Substitutions in a nanobody against a VOC domain-containing protein

A glutamate in a strand, surrounded by tryptophans and tyrosines, was the most distinctive residue of this site on a VOC domain-containing protein from Actinomycetota. The binder was a nanobody, numbered here sequentially along its chain. All structures were computed, and each effect came from comparing predicted interfaces, with nothing measured.

Target: MEIKGIVWVGTATDRYDEAVAFFRDVLGLDVFHESPNLTVLRTGSGEWVEVFGPGHEHFGEFDRGPVVEFLVDDVPAARAELEARGVAFLHEDHSWNGYTWAHFRGPDGNIYGITSGPYRGGEAA

Starting nanobody: QVQLQESGGGLVQAGGSLRLSCAASGSISPLSLMGWYRQAPGKQREFVAISTLRSTHYAGSVKGRFTISRDNAKNTVYLQMNSLEPEDTAVYYCNVEGYMEDYWGQGTQVTVSA

Backbone model:
């Protein structure tokens, strides 16, 4: 498999309003959506940042610091390669809207992921 | 230049169901988020549901009763509203959030009678 970059970061926190204000006002990320328990932001180079509050289903799944997801061409294939190298995945592959992702725990105890989809679709000639 | 047209609103008895539709005309970015907001008389507009890049999210007051879905081939988002309550009475607005621009529909009235 080829790791093509980092395209998505998610963080779950019970300090939701403070975290959103930090990303929106201090870091100045572009806000795509802001509602109770979910905020979706984007960096200037197109990476996605999502913030989850206590009422969001991912809140309990992201039990440590931010989750970083690496872009691959094919999540099922990349998962199989990582499993062959001893990586244990936390759940079956998830899919929505043409995107696929899967999470695993690194040796440091933090959650990471692999993902595929048209994250860079707005860059077509 | 994108225009949003909502449909499916109306009058319904408490406990009933409605399905709202919102079709986008013109080109929208494949990275756009599509969602629903509502505004009752004398209240601020509030979030109802959104289809993000990778998932769906709902306001707590509608979770379990409302379901958002989308048909990317038609640039259309739907809101299935079940077990409607009088407190759901509002003008419902479709929203498409893009990188540089937001688009809003004109709204469709939903009235839930006791």
């Amino acid at each position: 498999m080829e790791i093509k970059g980092i395209v998505w970061v998610g963080t779950a926190t019970d300090r939701y309003d403070e975290a959103v204000a930090f990303f929106r006002d201090v870091l100045g990320l572009d806000v795509f959506h802001e509602s109770p328990n979910l905020t979706v932001l984007r960096t200037g180079s197109g990476e996605w940042v999502e913030v989850f509050g206590p009422g969001h289903e991912h809140f309990g799944e992201f039990d440590r610091g931010p989750v970083v997801e690496f872009l691959v061409d094919d999540v099922p294939a990349a998962r199989a390669e990582l499993e062959a190298r001893g990586v244990a995945f936390l759940h079956e592959d998830h899919s929505w809207n043409g995107y696929t992702w899967a999470h695993f725990r690194g040796p440091d105890g933090n959650i990471y992921g692999i993902t595929s989809g048209p994250y860079r679709g707005g860059e077509a000639a | 230049q994108v225009q949003l047209q909502e449909s499916g609103g109306g009058l319904v008895q408490a406990g009933g169901s409605l399905r709202l539709s919102c079709a986008a005309s013109g080109s929208i970015s494949p990275l756009s988020l599509m969602g629903w907001y509502r505004q009752a008389p004398g209240k601020q507009r509030e979030f109802v549901a959104i289809s993000t890049l990778r998932s769906t999210h709902y306001a707590g007051s509608v979770k379990g009763r409302f379901t958002i879905s989308r048909d990317n081939a038609k640039n259309t988002v739907y809101l299935q509203m079940n077990s409607l309550e009088p407190e759901d009475t509002a003008v419902y607005y479709c929203n498409v959030e893009g990188y540089m621009e937001d688009y809003w529909g004109q709204g469709t009235q939903v009235t839930v009678s006791a």

That glutamate was the target's Glu69. Each mutant was built on the current lead, initially the starting nanobody, and compared with it.

Thr52Tyr, in CDR2, was flagged as sharply down in predicted affinity. The threonine had only grazed the target's Leu38, Val40, Trp96 and Asn97, and the mutant had no reliable pose. A tyrosine ring probably needed more room than this spot offered.

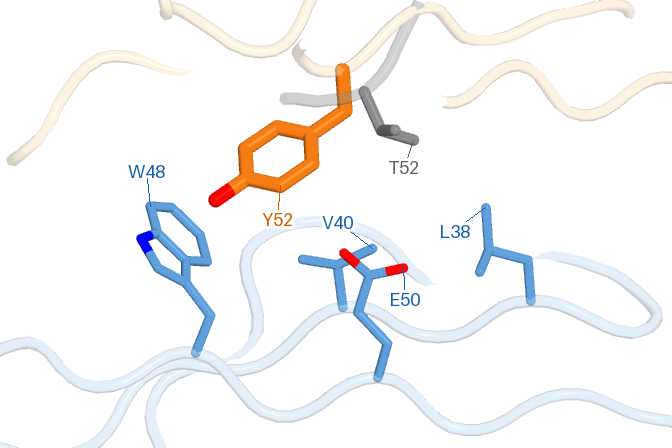
Thr52Tyr laid onto the earlier pose near target Leu38, Val40 and Trp48, with the old side chain gray, the new one orange and target residues blue. Throughout, dashed lines are the polar contacts of just the one model drawn; the description keeps to bonds found in a majority of the models.

Leu31Asn with Leu33Ala, in CDR1, was likely a major setback. Leu31 had rested against the target's Trp48 and Tyr119, and Leu33 against its Phe32 and Val40. No convincing pose emerged. Both substitutions removed hydrophobic surface, but their effects could not be separated.

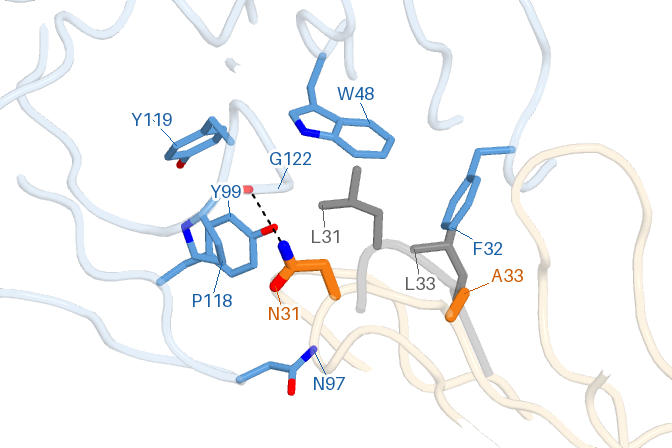
Leu31Asn and Leu33Ala, with target Phe32, Trp48 and Tyr119.

The model suggested that Ile50Glu with Arg54Phe, in CDR2, left affinity far lower than before. Ile50 had packed against the target's His33. Arg54 had formed a salt bridge with Glu69, hydrogen-bonded to Tyr119 and lain against the target's Trp8, Tyr99, Trp101 and Tyr119. Phenylalanine could not replace those polar interactions, though either substitution might explain why the pose became uncertain.

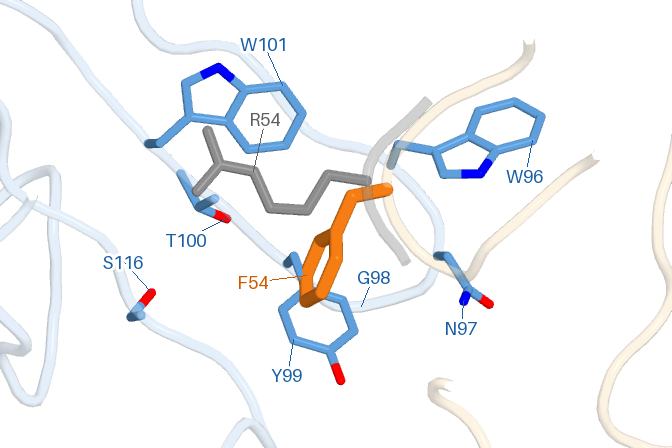
Arg54Phe laid onto the earlier pose, with target Trp96, Tyr99 and Trp101.

My read on Ile50Ser was a probable large loss in affinity. The model could not place this mutant with confidence, suggesting that a small polar side chain was a poor substitute for isoleucine against the target's His33.

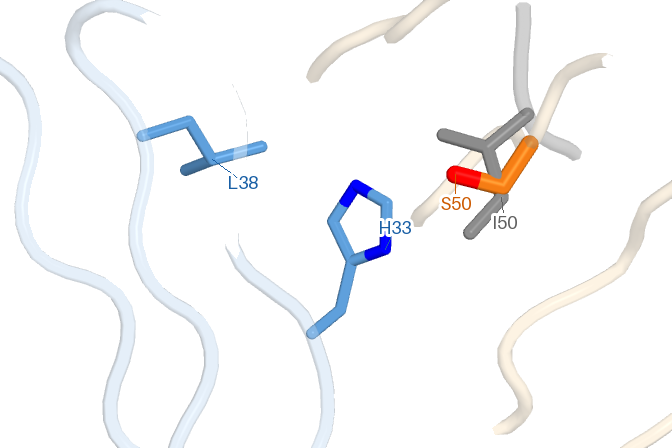
Ile50Ser, with target His33 and Leu38.

For Gly98Ile, in CDR3, the predicted direction of binding was essentially flat. Glycine had brushed the target's Phe32, and isoleucine found no steady partner. The binder's Pro30 gained contacts with target Asn97, Tyr99 and Pro118, to no net benefit, so the starting nanobody remained the current lead.

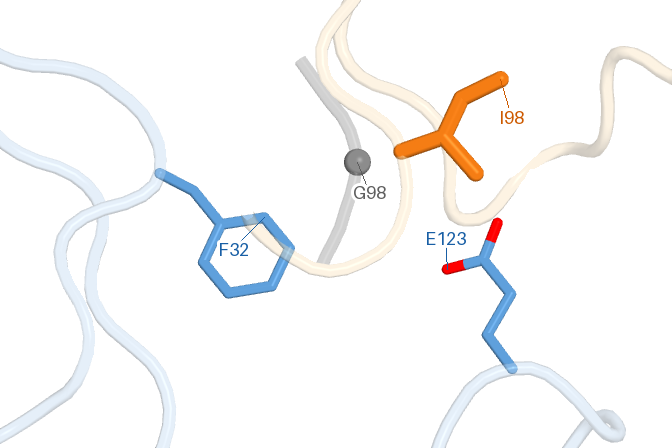
Gly98Ile, with target Phe32 and Glu123.

I looked at His57Asp with Asp102Lys, and the predicted call was enhanced binding. In CDR2, His57 had hydrogen-bonded to the backbone of target Pro36 and touched Asn37, Leu38 and His56. Aspartate instead hydrogen-bonded to Ser35 and the backbone of Asn37 and Leu38, packing against all three. A carboxylate is well suited to accepting bonds from a hydroxyl and backbone amides. Position 102, in CDR3, had no steady contact either way, but this mutant alone could not divide the credit. Both substitutions were carried forward.

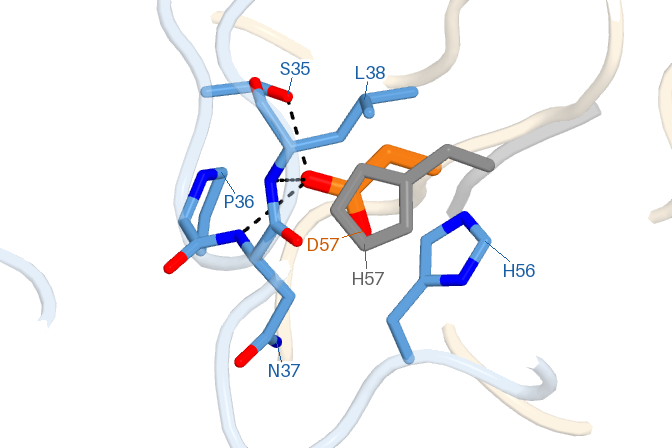
His57Asp, with target Ser35, Pro36, Asn37, Leu38 and His56.

Leu31Ile came back with predicted affinity up. In the current lead, leucine had packed only on the target's Trp48, whereas isoleucine also reached Phe32 and Gly121. Branching nearer the backbone apparently fitted this surface better, and the substitution was kept.

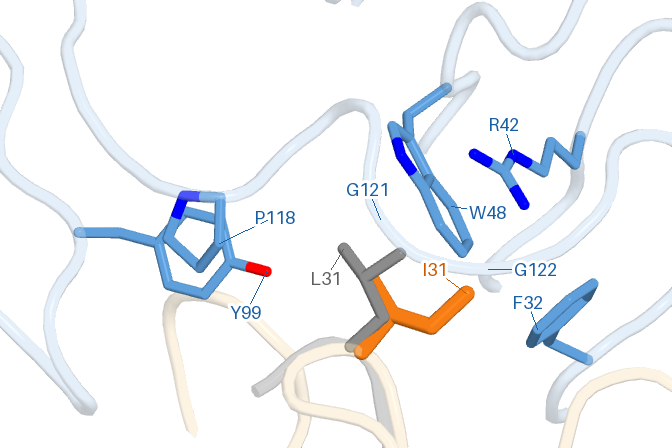
Leu31Ile, with target Phe32, Trp48 and Gly121.

Ser32Arg, in CDR1, was likely a severe setback. Serine had made no steady contact. Arginine reached the target's Phe32, but the binder's Ile31 lost Phe32 and Trp48, and its Pro30 lost Pro118. The long side chain seemed to gain its contact by displacing its neighbors.

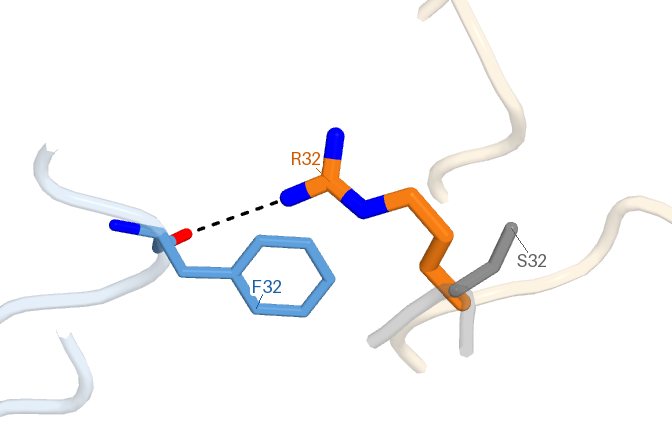
Ser32Arg, with target Phe32.

According to the model, Asp57Phe left affinity much lower than before. No dependable pose remained, plausibly because a phenyl ring could not accept the hydrogen bonds from the target's Ser35, Asn37 and Leu38.

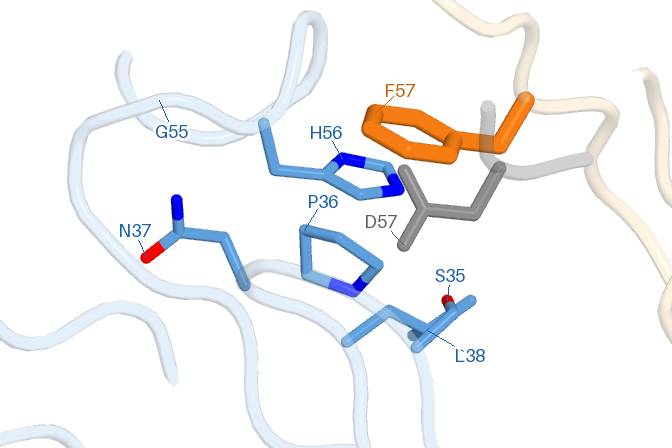
Asp57Phe, with target Ser35, Asn37 and Leu38.

I read Ser32Arg with Met100Leu as probably a large loss in affinity. Arg32 again touched the target's Phe32, now close to the like charge of target Arg42, and the same Pro30 and Ile31 contacts disappeared. In CDR3, Met100 had skimmed target Glu123, while leucine had no stable partner. Ser32Arg had already done comparable damage alone.

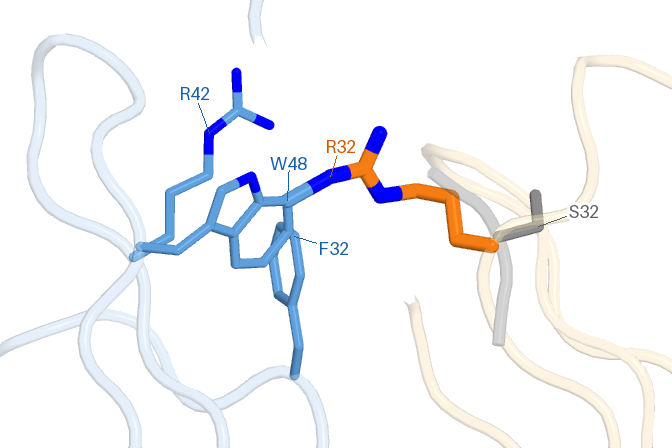
Ser32Arg, with target Phe32, Arg42 and Trp48.

For Ser32Arg with Leu53Met, predicted binding moved downward. In CDR2, methionine kept leucine's packing on the target's Trp48 and Tyr99, adding Phe32 and a backbone hydrogen bond to Asn97. Arg32 still touched Phe32, and Pro30 and Ile31 lost their contacts as before. The drop was milder than with Ser32Arg alone, so methionine may have partly compensated.

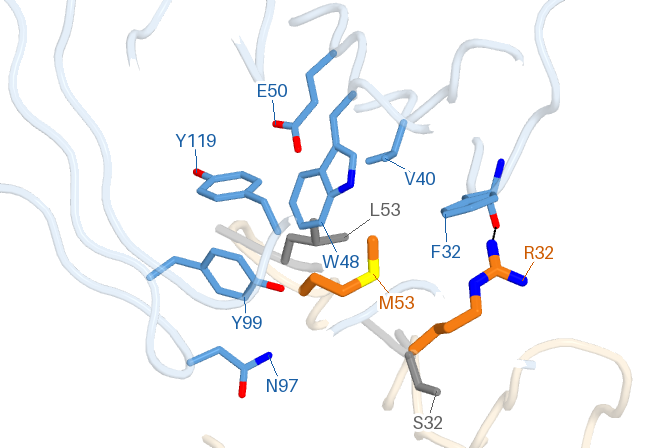
Leu53Met and Ser32Arg, with target Phe32, Trp48, Asn97 and Tyr99.

The predicted call on Pro30Ile, in CDR1, was reduced binding. Proline had sat against the target's Pro118. Isoleucine moved to Gly122, while the binder's Ile31 lost Phe32, Trp48 and Gly121. Proline's rigid ring may have held that neighbor in place.

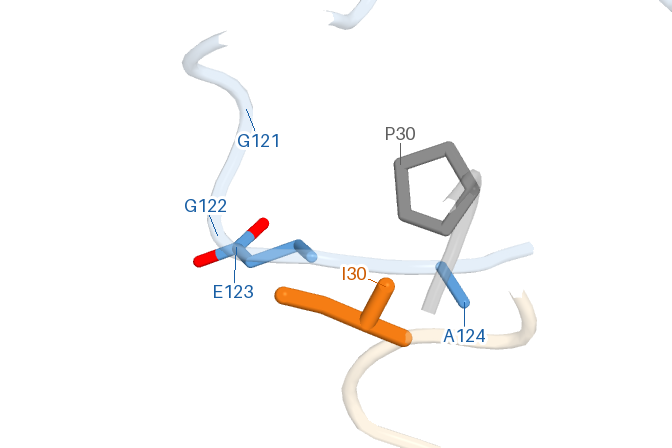
Pro30Ile, with the old binder laid onto the new pose near target Gly121, Gly122 and Glu123.

Asp57His was flagged as down in predicted affinity. Histidine recovered its original contacts, including the bond to the target's Pro36 backbone, but gave up aspartate's bonds to Ser35, Asn37 and Leu38. Because the binder's Lys102 stayed in place, this reversal isolated a benefit from Asp57.

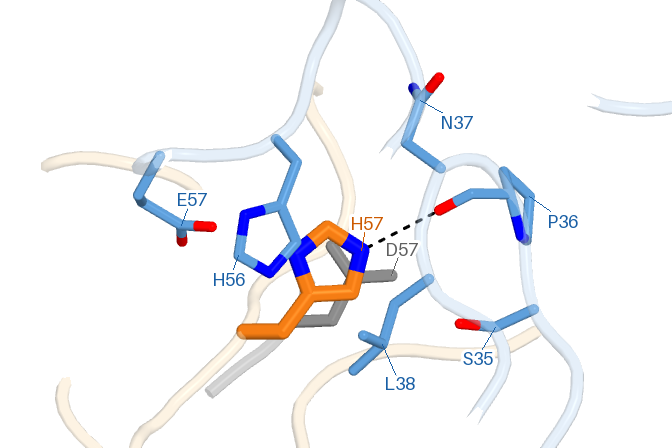
Asp57His, with target Ser35, Pro36, Asn37, Leu38 and His56.

Arg54Asn was likely a large step backward. The mutant had no trustworthy pose. Short, neutral asparagine presumably could neither pair with the target's Glu69 as arginine had nor span the surrounding aromatic rings.

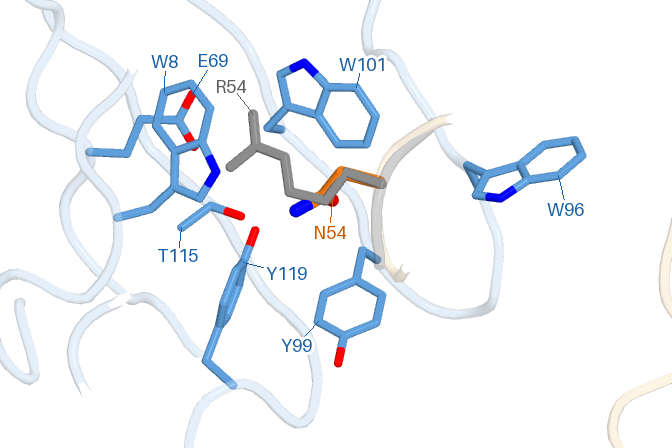
Arg54Asn laid onto the earlier pose, with target Trp8, Glu69, Tyr99, Trp101 and Tyr119.

The model put affinity far lower after Pro30Ile with Leu53Met. Ile30 made only glancing contact with the target's Pro118, and the binder's Ile31 again lost its packing. Met53 simply matched leucine's contacts with target Trp48 and Tyr99. The contacts did not explain why this fared worse than Pro30Ile alone, but methionine evidently offered no general rescue.

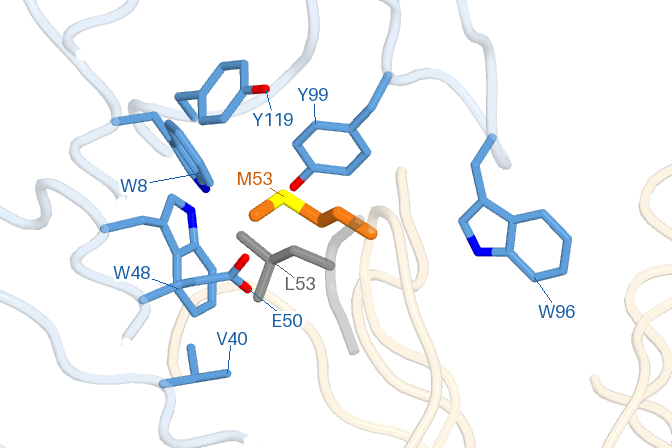
Leu53Met, with target Val40, Trp48 and Tyr99.

My read on Leu53Trp was a probable steep loss in affinity. Tryptophan kept the target's Trp48 and Tyr99 and added Val40, but the binder's Pro30 lost Pro118, and its Ile31 lost Phe32 and Gly121. The bulky indole may have pushed CDR1 out of position.

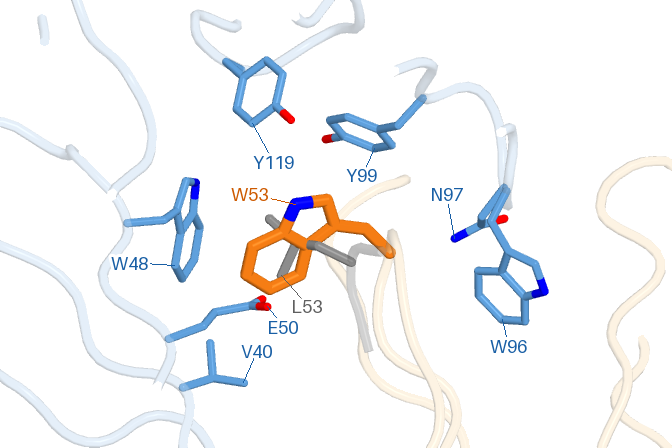
Leu53Trp, with target Val40, Trp48 and Tyr99.

With Leu33Met, predicted binding moved upward. Leucine had packed on the target's Phe32 and His33, and methionine packed on Phe32 and Val40. Meanwhile, the binder's Thr52 picked up His33, and its Tyr99 met target Asp30. A flexible, unbranched side chain perhaps let the surrounding residues settle more closely. This mutant became the current lead.

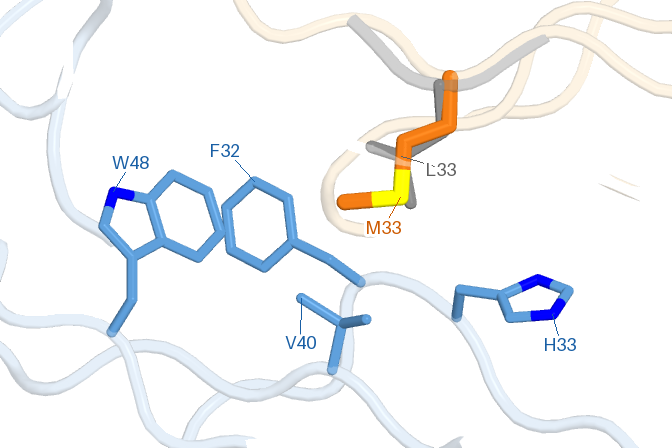
Leu33Met, with target Phe32, His33 and Val40.

For Ser51Met with Thr52Met, in CDR2, the predicted call was greatly reduced binding. Met51 still touched the target's Trp96 but lacked serine's hydrogen bond to it. Met52 kept threonine's contacts with His33 and Val40 but lost Leu38 and the backbone bond to Asn97. Small hydroxyl-bearing residues seemed to fit this stretch better, though neither substitution was isolated.

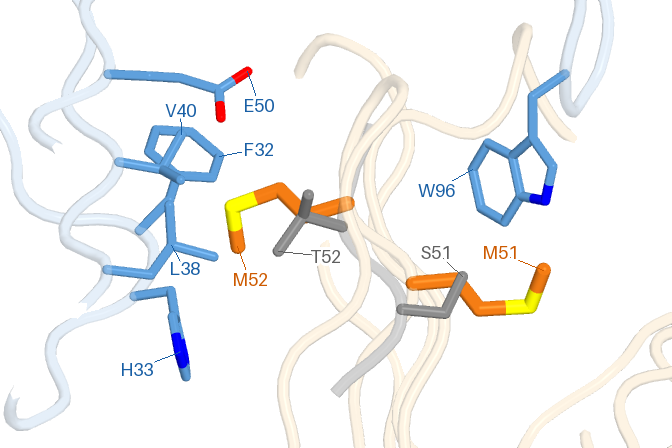
Ser51Met and Thr52Met, with target His33, Leu38, Val40 and Trp96.

The best design overall carried Leu31Ile, Leu33Met, His57Asp and Asp102Lys. It had a confidently modelled interface and was predicted to bind far better than the starting nanobody.

Final nanobody: QVQLQESGGGLVQAGGSLRLSCAASGSISPISMMGWYRQAPGKQREFVAISTLRSTDYAGSVKGRFTISRDNAKNTVYLQMNSLEPEDTAVYYCNVEGYMEKYWGQGTQVTVSA

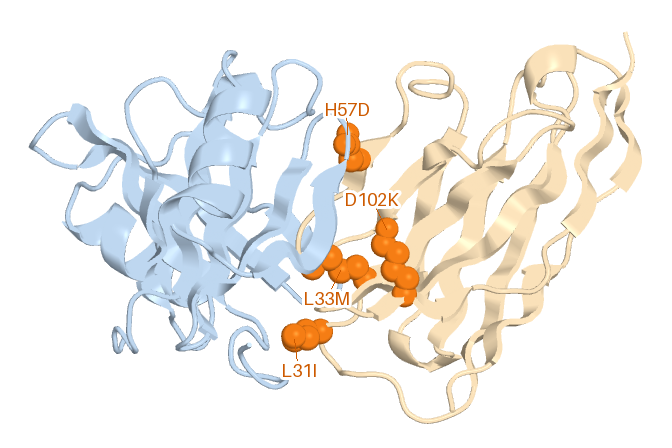
The final complex, with the target pale blue, the binder pale orange and side chains differing from the start shown as orange spheres.

The predictions favored an interface built mainly on CDR2. They called for arginine at binder position 54, paired with the target's Glu69 among aromatic rings, and aspartate at 57, accepting hydrogen bonds from the target's Ser35 to Leu38 segment. Nearby, they favored Ile50 against target His33, small Ser51 and Thr52 by target Trp96 and Asn97, and a medium-sized Leu53 against target Trp48 and Tyr99.

In CDR1, they favored hydrophobic Ile31 and Met33 over the target's Trp48, Phe32 and Val40, with Pro30 and a small Ser32 alongside. They argued against large rings at binder positions 52, 53 and 57, arginine at 32, and short polar replacements at 50 or 54. Above all, a new contact was not predicted to pay when it came at the cost of Ile31's packing.